Reading an antibody interface on a HicB-like antitoxin

The starting design is an antibody Fv that rests across helices, strands and loops of its target, a protein from Cytophagales containing a HicB-like antitoxin domain. The structures and binding effects described here may be plausible, but all are computed rather than measured.

Target sequence, possibly a single domain: MHEMKSRNYKVHITKQEDGGYMANIPSLQHCFSFGETIEEAIEHVKEALEGVLMVMEEKGLPIPDDNDVIEASITISESSSKNRLSNLVSA

Starting design: VH: EVQLVESGGGLVQPGKSLKLSCEASGFTFSKSSMHWVRQAPGRGLESVAYIARKGSSPKYADAVKGRFTVSRDNAKNLLFLQMNILKSEDTAMYYCARLRTHPDYWGQGTMVTVSS VL: DIQMTQSPSSLPASLGDRVTINCQASQDIEIHLNWYQQKPGKAPKLLIYYARKLLDGVPSRFSGSGSGRDSSFTISSLESEDIGSYYCQQEDPSSATFGPGTKLEIK

Predicted complex (target, then binder):
């Protein structure tokens, strides 16, 4: 076999308050893991992803991917904006 | 090679205190969260205490809250469990463990017997 | 806060039997469940993580399945070295919650 299929997934990494990192894949319900380093969290979430996909395949559920997802970020820089930024985030 | 070696167990009377130690090697201890897990004779595994890499945010089983204190010395690669006001139900093998890794790592355990 | 149960608590079985152990969590934990084997006098040994993934070196006769609140562990053909206790464990970053265990005995 020489044709390969791949699915792309976006990973969000959140630093934990007590140290360490949570990694999650927002397009998949409950696909998350933890690691002591960013690299470990990524490796663990790849393993969790494989498990989630196996469960979804067994249940005959449609399997999403992020191949068409484009992520961007928006930065708001305001010299006195801490109060305004808090109002924007809390909506 | 990862090693976890517990020490400090023994026979102790109810109401007394005991301090367990665990010496770690073969991994970066200062970047790892750590656990104490116990097993009463003939019983199942019970998570006793958790401590994050920096020593912050310790968590305890309800049965030991207020009596046990987990701490660590990252410079010496040591994990500790201070057990105060010991009760007969604290009799167990106590394991030092690094969980949340695949594979995980466990020591051989140190036996604590609380008896008159 | 999560409580784990296991059934059966004791499981006598014959060599070559297919053995299944069940685990229930009090909340939906999806695939965040591990299986441990503990032989008498030894520390527990992780066999399966994320409900279904075998650690390297674990024999293929061991398997895990399930998701959500209900998971199971299976030995496809029981061997004498499989004697021991088996625990499910919910994987949580700040705690570990073990099931009460299943003692597997050879008849």
């Amino acid at each position: 076999m020489h044709e390969m299929k791949s699915r792309n997934y976006k990973v969000h990494i959140t630093k934990q308050e007590d140290g360490g990192y949570m990694a999650n894949i927002p397009s998949l319900q409950h696909c998350f893991s933890f690691g002591e380093t960013i690299e470990e969290a990524i490796e663990h979430v790849k393993e969790a992803l494989e498990g989630v996909l196996m469960v979804m395949e067994e249940k005959g559920l449609p399997i999403p991917d992020d191949n068409d997802v484009i992520e961007a970020s928006i930065t708001i820089s305001e010299s006195s904006s801490k109060n305004r930024l808090s109002n924007l985030v809390s909506a | 090679e990862v090693q976890l070696v517990e020490s400090g167990g023994g026979l102790v009377q109810p109401g007394k205190s005991l301090k367990l130690s665990c010496e770690a090697s073969g991994f970066t201890f200062s970047k790892s969260s750590m656990h104490w897990v116990r097993q009463a004779p003939g019983r199942g595994l019970e998570s006793v205490a958790y401590i994050a890499r920096k020593g912050s945010s310790p968590k305890y089983a309800d049965a030991v809250k207020g009596r046990f204190t987990v701490s660590r010395d990252n410079a010496k690669n040591l994990l500790f469990l201070q057990m105060n006001i010991l009760k007969s139900e604290d009799t167990a093998m106590y394991y030092c463990a690094r969980l949340r890794t695949h594979p995980d790592y466990w020591g051989q355990g140190t036996m604590v017997t609380v008896s008159s | 806060d999560i409580q784990m149960t296991q059934s059966p608590s004791s499981l006598p079985a014959s060599l070559g039997d297919r053995v299944t152990i069940n685990c229930q969590a009090s909340q939906d934990i999806e695939i965040h469940l591990n299986w441990y084997q503990q032989k008498p006098g030894k520390a527990p040994k992780l066999l399966i993580y994320y409900a279904r993934k075998l650690l390297d070196g674990v024999p293929s006769r061991f398997s895990g399945s399930g998701s959500g609140r209900d998971s199971s562990f299976t030995i496809s053909s029981l061997e004498s070295e499989d004697i021991g206790s088996y625990y499910c464990q919910q994987e949580d970053p700040s705690s570990a919650t073990f099931g009460p265990g299943t003692k597997l005995e050879i008849k």

Binder residues are marked HC (heavy chain) or LC (light chain), and unmarked residues are the target's. Numbering is sequential along each chain, with no antibody numbering scheme.

The light chain lies along a target helix. LC Ile31 touches Ala48, Gly51 and Val52, LC Tyr49 and LC Tyr50 meet Glu47, and LC Lys53 and LC Arg52 form salt bridges with Glu50 and Glu58, respectively. On the heavy side, HC Ser33 and HC Arg53 hold Glu36, while HC Ala52 rests against Asp18. Each candidate is compared with the incumbent, the best design so far.

Would ordering LC Tyr50→Trp give us a better binder? No, it is predicted to be worse. This CDR-L2 tyrosine lies against Glu47 and Ala48, whereas the tryptophan candidate cannot be placed reliably on the target. The larger ring may not fit beside the helix, though an uncertain structure cannot confirm that.

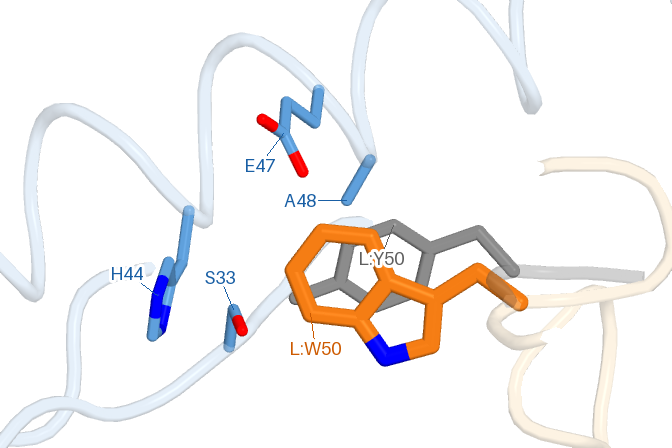
LC Tyr50→Trp, with the old side chain gray, the new one orange, and target residues Ser33, His44, Glu47 and Ala48 blue. These views use one predicted model apiece and draw its polar contacts as dashes; only those that persist from model to model count as bonds in the text.

Does LC Ile31→Thr make the association less stable? Yes, it is predicted to be less stable. The CDR-L1 isoleucine covers the nonpolar patch of Ala48, Gly51 and Val52, and with threonine no dependable binding position emerges. A shorter, more polar side chain probably covers that patch poorly.

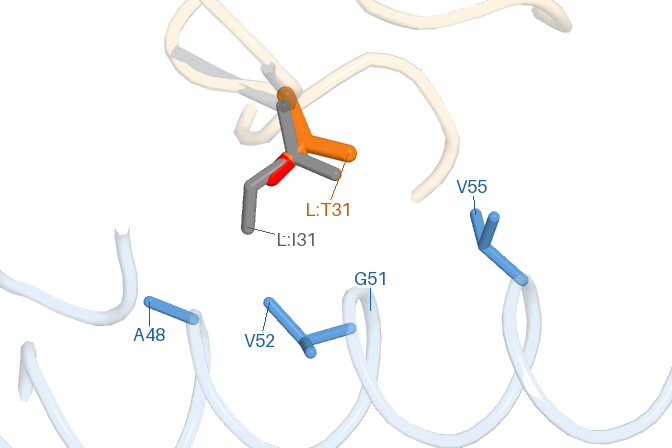
LC Ile31→Thr beside Ala48, Gly51, Val52 and Val55.

If we swap in HC Ala52→Ser, does the binder hold on any differently? Not really, by prediction. Serine keeps this CDR-H2 position against Asp18 and adds a hydrogen bond to it, as does HC Ser57, while LC Ser67 loses one to Lys59. The new bonds may merely replace bonds to water. The starting design remains the incumbent.

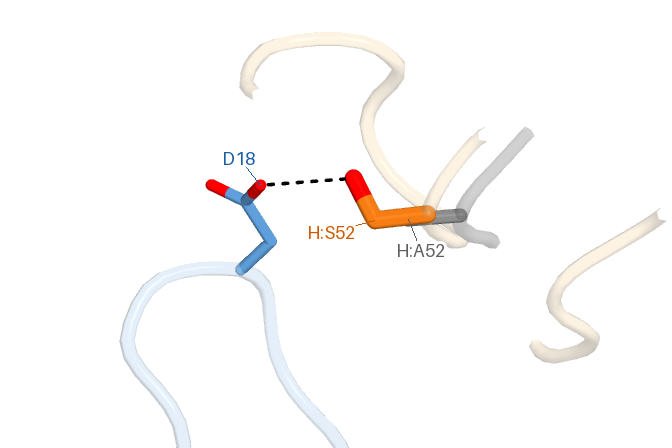
HC Ala52→Ser beside Asp18.

Is the LC Glu30→Met candidate going to bind worse? No, it is expected to bind better. Glutamate at this CDR-L1 position touches only His30, while methionine also reaches Val52 and Val55. A flexible, nonpolar chain seems to suit those valines better than a charge does, even though the contact of LC Ile31 with Gly51 and the bond from LC Ser67 to Lys59 drop away. This candidate becomes the incumbent.

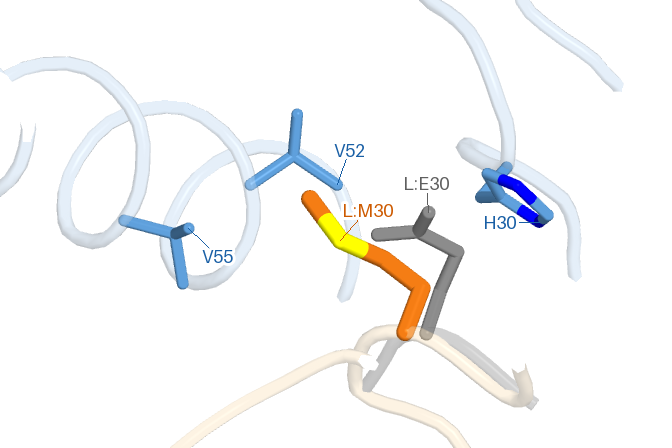
LC Glu30→Met beside His30, Val52 and Val55.

Would ordering HC Ser33→Tyr improve on the incumbent? No, the prediction is for an equivalent binder. In CDR-H1, tyrosine keeps the backbone hydrogen bond to Glu36 and adds contact with Phe34. Glu36 gains HC Ser32 and HC Arg98 as partners, but the salt bridges of HC Arg53 to Glu36 and LC Lys53 to Glu50 disappear. Gains and losses plausibly cancel.

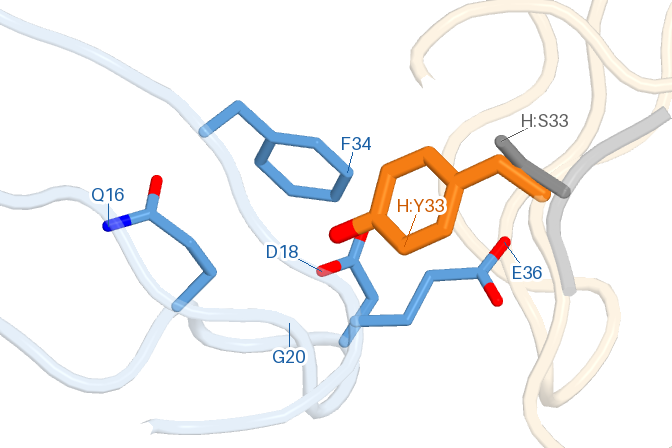
HC Ser33→Tyr beside Gln16, Asp18, Gly20, Phe34 and Glu36.

Does HC His102→Lys destabilize the association? No, the modelled association becomes more stable. The CDR-H3 histidine only grazes His44 and Glu47, whereas lysine settles against His44. Its reach may help, as may a positive charge near an acidic surface, although no new salt bridge appears. The lysine is carried forward alongside LC Met30.

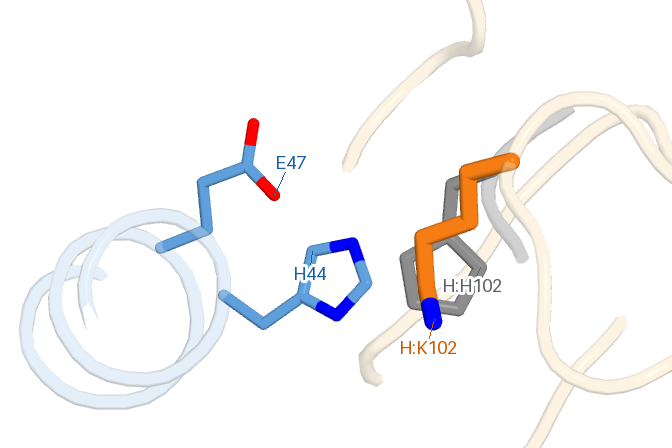
HC His102→Lys beside His44 and Glu47.

If we swap in LC Ile31→Val, does the hold change? Yes, the binder is predicted to lose some hold. Isoleucine spans Ala48, Gly51 and Val52 in the incumbent, but valine retains only Gly51. Valine is nonpolar too, so the threonine result probably reflects lost reach as well as any cost of polarity.

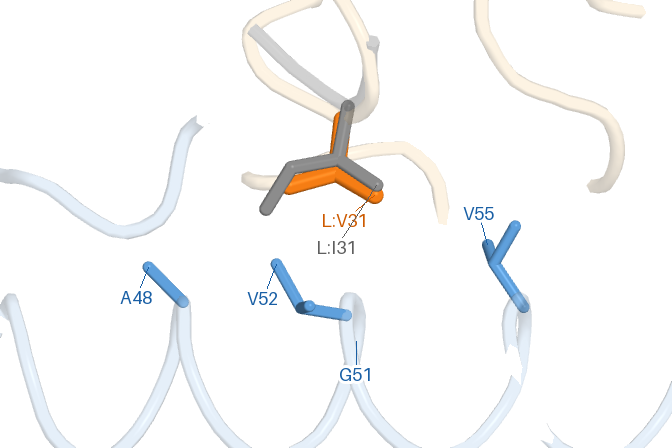
LC Ile31→Val beside Ala48, Gly51, Val52 and Val55.

Is LC Pro93→Leu going to bind worse? No, it is expected to bind about equally. This CDR-L3 position exchanges contact with Phe34 for contact with Met22. Meanwhile Glu36 loses bonds to HC Ser33 and HC Arg53 and gains them with HC Ser32 and HC Arg98. These look like even trades, and the proline stays.

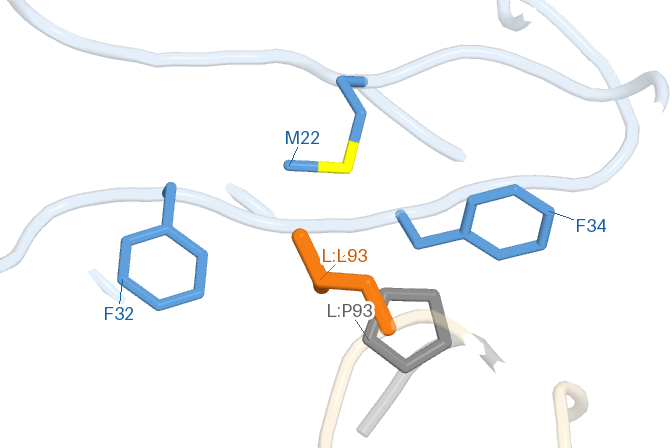
LC Pro93→Leu beside Met22, Phe32 and Phe34.

Would ordering HC Thr101→Val give us a better binder? No, an equivalent one is predicted. Threonine in CDR-H3 just brushes Glu40, while the similarly shaped valine touches Phe34, Glu36, Glu40 and His44. The wider contact brings no clear gain, perhaps because much of it sets a nonpolar group against polar ones.

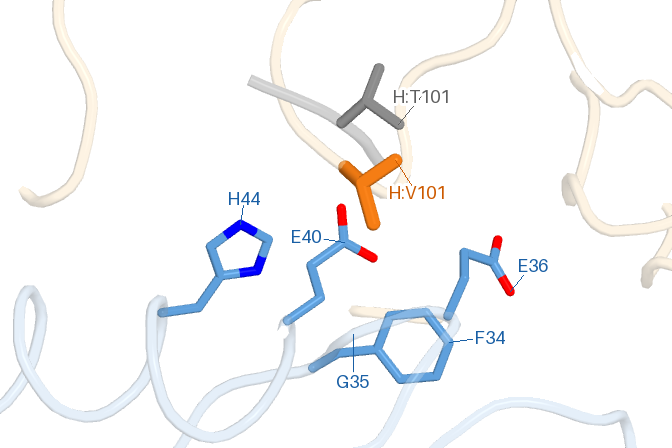
HC Thr101→Val beside Phe34, Gly35, Glu36, Glu40 and His44.

Does LC Met30→Arg make the association less stable? Yes, far less stable by prediction. Methionine lies against His30, Val52 and Val55, but the arginine candidate finds no trustworthy placement. Both glutamate and arginine fare worse than methionine, which suggests that this patch prefers an uncharged partner.

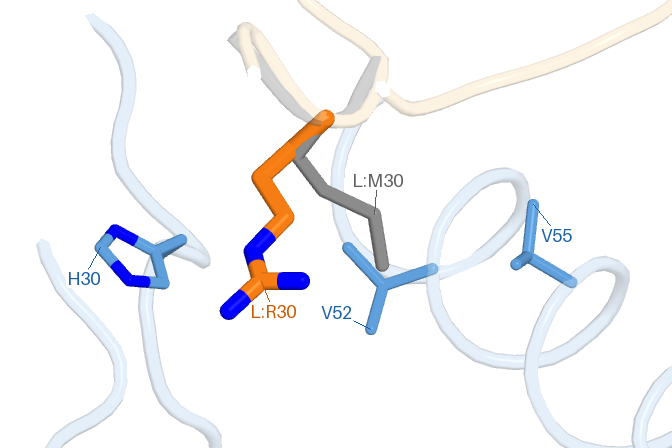
LC Met30→Arg beside His30, Val52 and Val55.

If we swap in HC Arg53→Gln, does the binder hold on differently? Yes, it is predicted to hold on better. Glutamine gives up the arginine's salt bridge to Glu36 and its bond to the Gly19 backbone, yet still touches Gly19 and hydrogen-bonds to both the side chain and backbone of Glu36. The backbones of HC Gln53, HC Lys54 and HC Gly55 now bond with Asp18, while HC Tyr50 lets go of Asp18 and LC Pro93 leaves Phe34. The shorter side chain may let CDR-H2 nestle against the target loop. This candidate is the new incumbent.

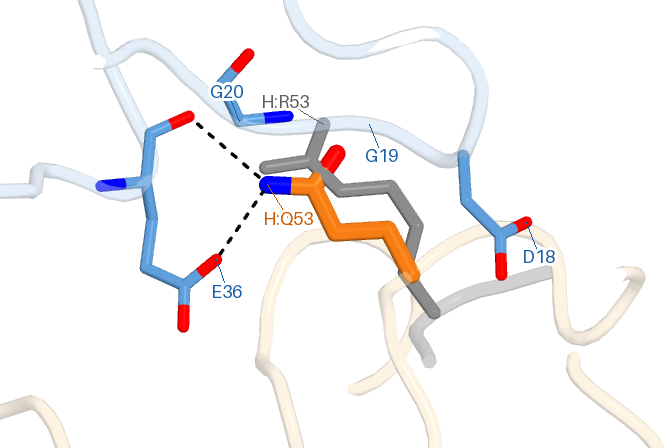
HC Arg53→Gln beside Asp18, Gly19, Gly20 and Glu36.

Is HC Ala52→Asn going to bind worse? Yes, it is expected to bind far worse. Asparagine still touches Asp18, but HC Gln53 and HC Lys54 lose their backbone bonds to that residue. HC Gln53 also loses a bond to Glu36, which picks up HC Ser32 and HC Arg98. Since serine was tolerated in the starting design, the likely problem is bulk that displaces the loop.

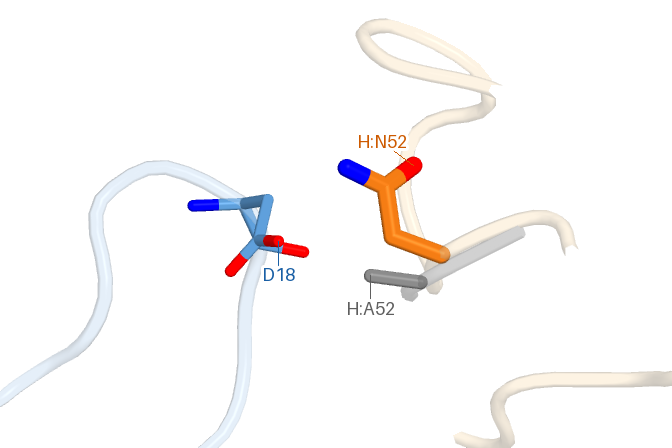
HC Ala52→Asn beside Asp18.

Would ordering HC Arg100→Glu improve on the incumbent? No, a worse binder is predicted. The CDR-H3 arginine leans on Phe34, while glutamate only skims Phe34 and His44. Glu36 again turns to HC Ser32 and HC Arg98, losing bonds to HC Ser33 and HC Gln53. A shorter, negative side chain probably suits neither the aromatic ring nor its acidic surroundings.

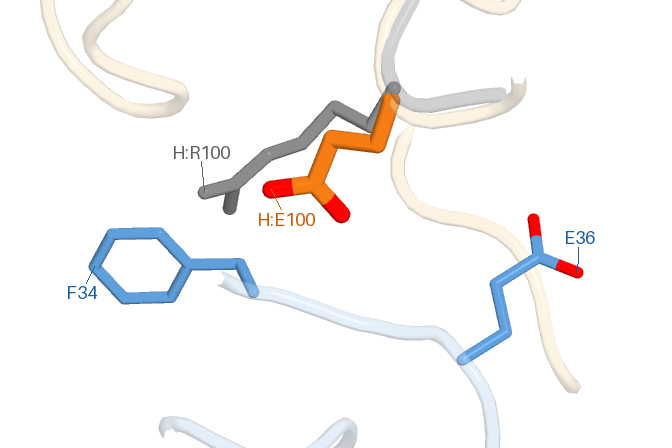
HC Arg100→Glu beside Phe34 and Glu36.

Does LC Tyr50→Ser destabilize the association? Yes, the computed association is less stable. Serine makes no lasting contact where tyrosine met Glu47 and Ala48. LC Ile31 also slips off Gly51 and Val52, although LC Lys53 gains contact with Glu47. With tryptophan also worse, tyrosine appears well sized for this space and may steady its neighbor.

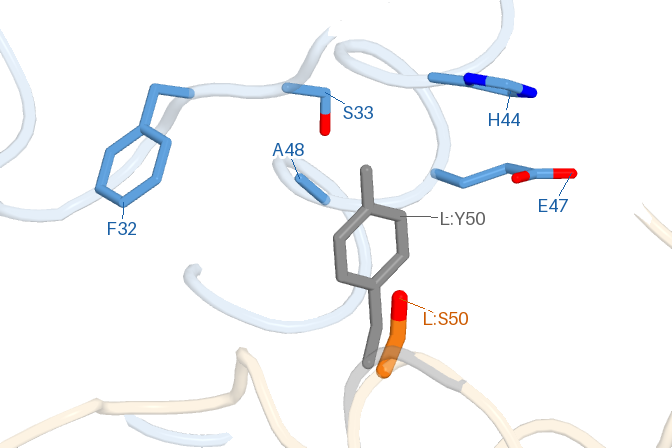
LC Tyr50→Ser beside Phe32, Ser33, His44, Glu47 and Ala48.

If we swap in LC Ile31→Leu, does the hold change? Yes, it is predicted to weaken. Leucine keeps Gly51 and reaches Val55 but leaves Ala48 and Val52, while LC Lys53 gains contact with Glu47. Leucine matches isoleucine in size and branches differently, so shape seems to matter here along with length.

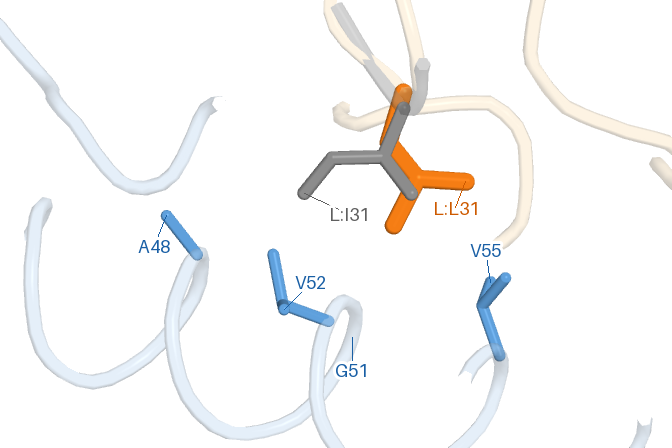
LC Ile31→Leu beside Ala48, Gly51, Val52 and Val55.

Is LC His32→Leu going to bind worse? Yes, worse binding is expected. This CDR-L1 histidine both touches Phe32 and hydrogen-bonds to the backbone of His30. Leucine preserves the Phe32 contact but has no polar group to make that bond, which likely accounts for the loss.

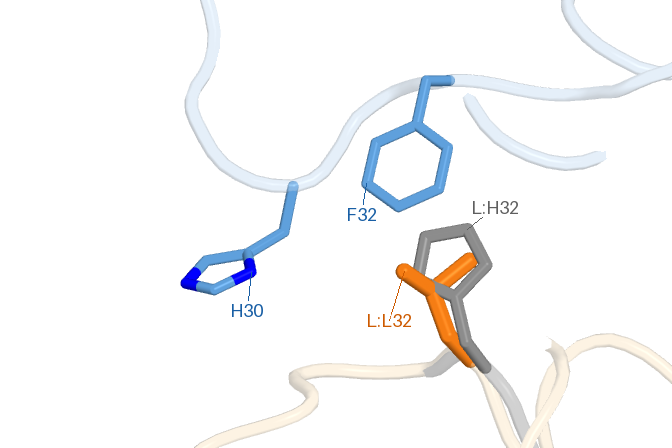
LC His32→Leu beside His30 and Phe32.

Would ordering HC Ser33→Arg give us a better binder? No, it is predicted to be worse. Arginine reaches Phe34 and the Gly19 backbone but gives up the serine's bonds to Glu36, which shifts toward HC Ser32 and HC Arg98. HC Gln53 trades a bond to Glu36 for one to Gly19, and HC Lys54 and HC Gly55 lose their backbone bonds to Asp18. Tyrosine was tolerated in an earlier incumbent, so disruption of these bonds is a likelier explanation than size alone.

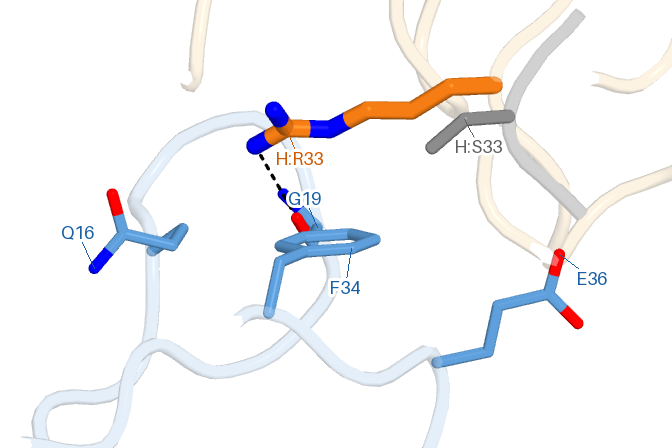
HC Ser33→Arg beside Gln16, Gly19, Phe34 and Glu36.

The best design overall carries the mutations LC Glu30→Met, HC His102→Lys and HC Arg53→Gln. It is predicted to bind far better than the starting design, with a confidently modelled interface.

Final design: VH: EVQLVESGGGLVQPGKSLKLSCEASGFTFSKSSMHWVRQAPGRGLESVAYIAQKGSSPKYADAVKGRFTVSRDNAKNLLFLQMNILKSEDTAMYYCARLRTKPDYWGQGTMVTVSS VL: DIQMTQSPSSLPASLGDRVTINCQASQDIMIHLNWYQQKPGKAPKLLIYYARKLLDGVPSRFSGSGSGRDSSFTISSLESEDIGSYYCQQEDPSSATFGPGTKLEIK

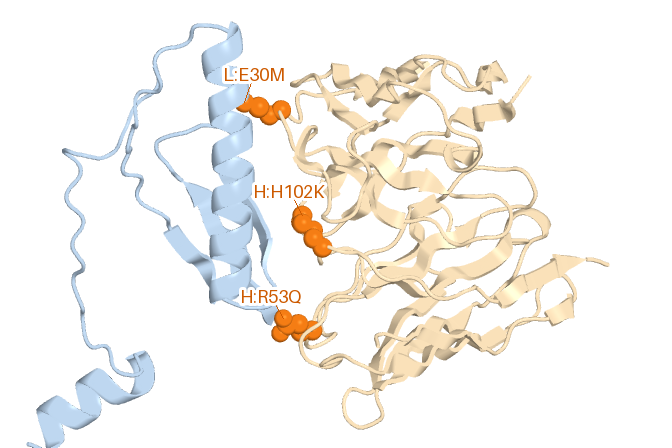
The whole final complex, with the target pale blue, the binder pale orange and side chains that differ from the start as orange spheres.

Against the target helix, the predictions favor well-fitted nonpolar side chains: methionine at LC 30 for Val52 and Val55, and isoleucine at LC 31 for Ala48, Gly51 and Val52. Beside them, they favor tyrosine at LC 50 and a ring that can hydrogen-bond at LC 32. LC Tyr49, LC Lys53 and LC Arg52 engage the helix's glutamates, though none was varied.

Around Asp18 and Glu36, the predictions favor a close, hydrogen-bonded CDR-H2, with a small residue at HC 52 and glutamine at HC 53, supported by serine at HC 33. In CDR-H3 they favor arginine at HC 100 against Phe34 and lysine at HC 102, although that lysine's contact with His44 does not persist in the final model.

They disfavor charge at LC 30, a shorter or differently branched side chain at LC 31, a much smaller or larger one at LC 50, and leucine at LC 32. They also disfavor asparagine at HC 52, arginine at HC 33 and glutamate at HC 100. Extra contact alone, as at HC 101, earns no clear predicted gain.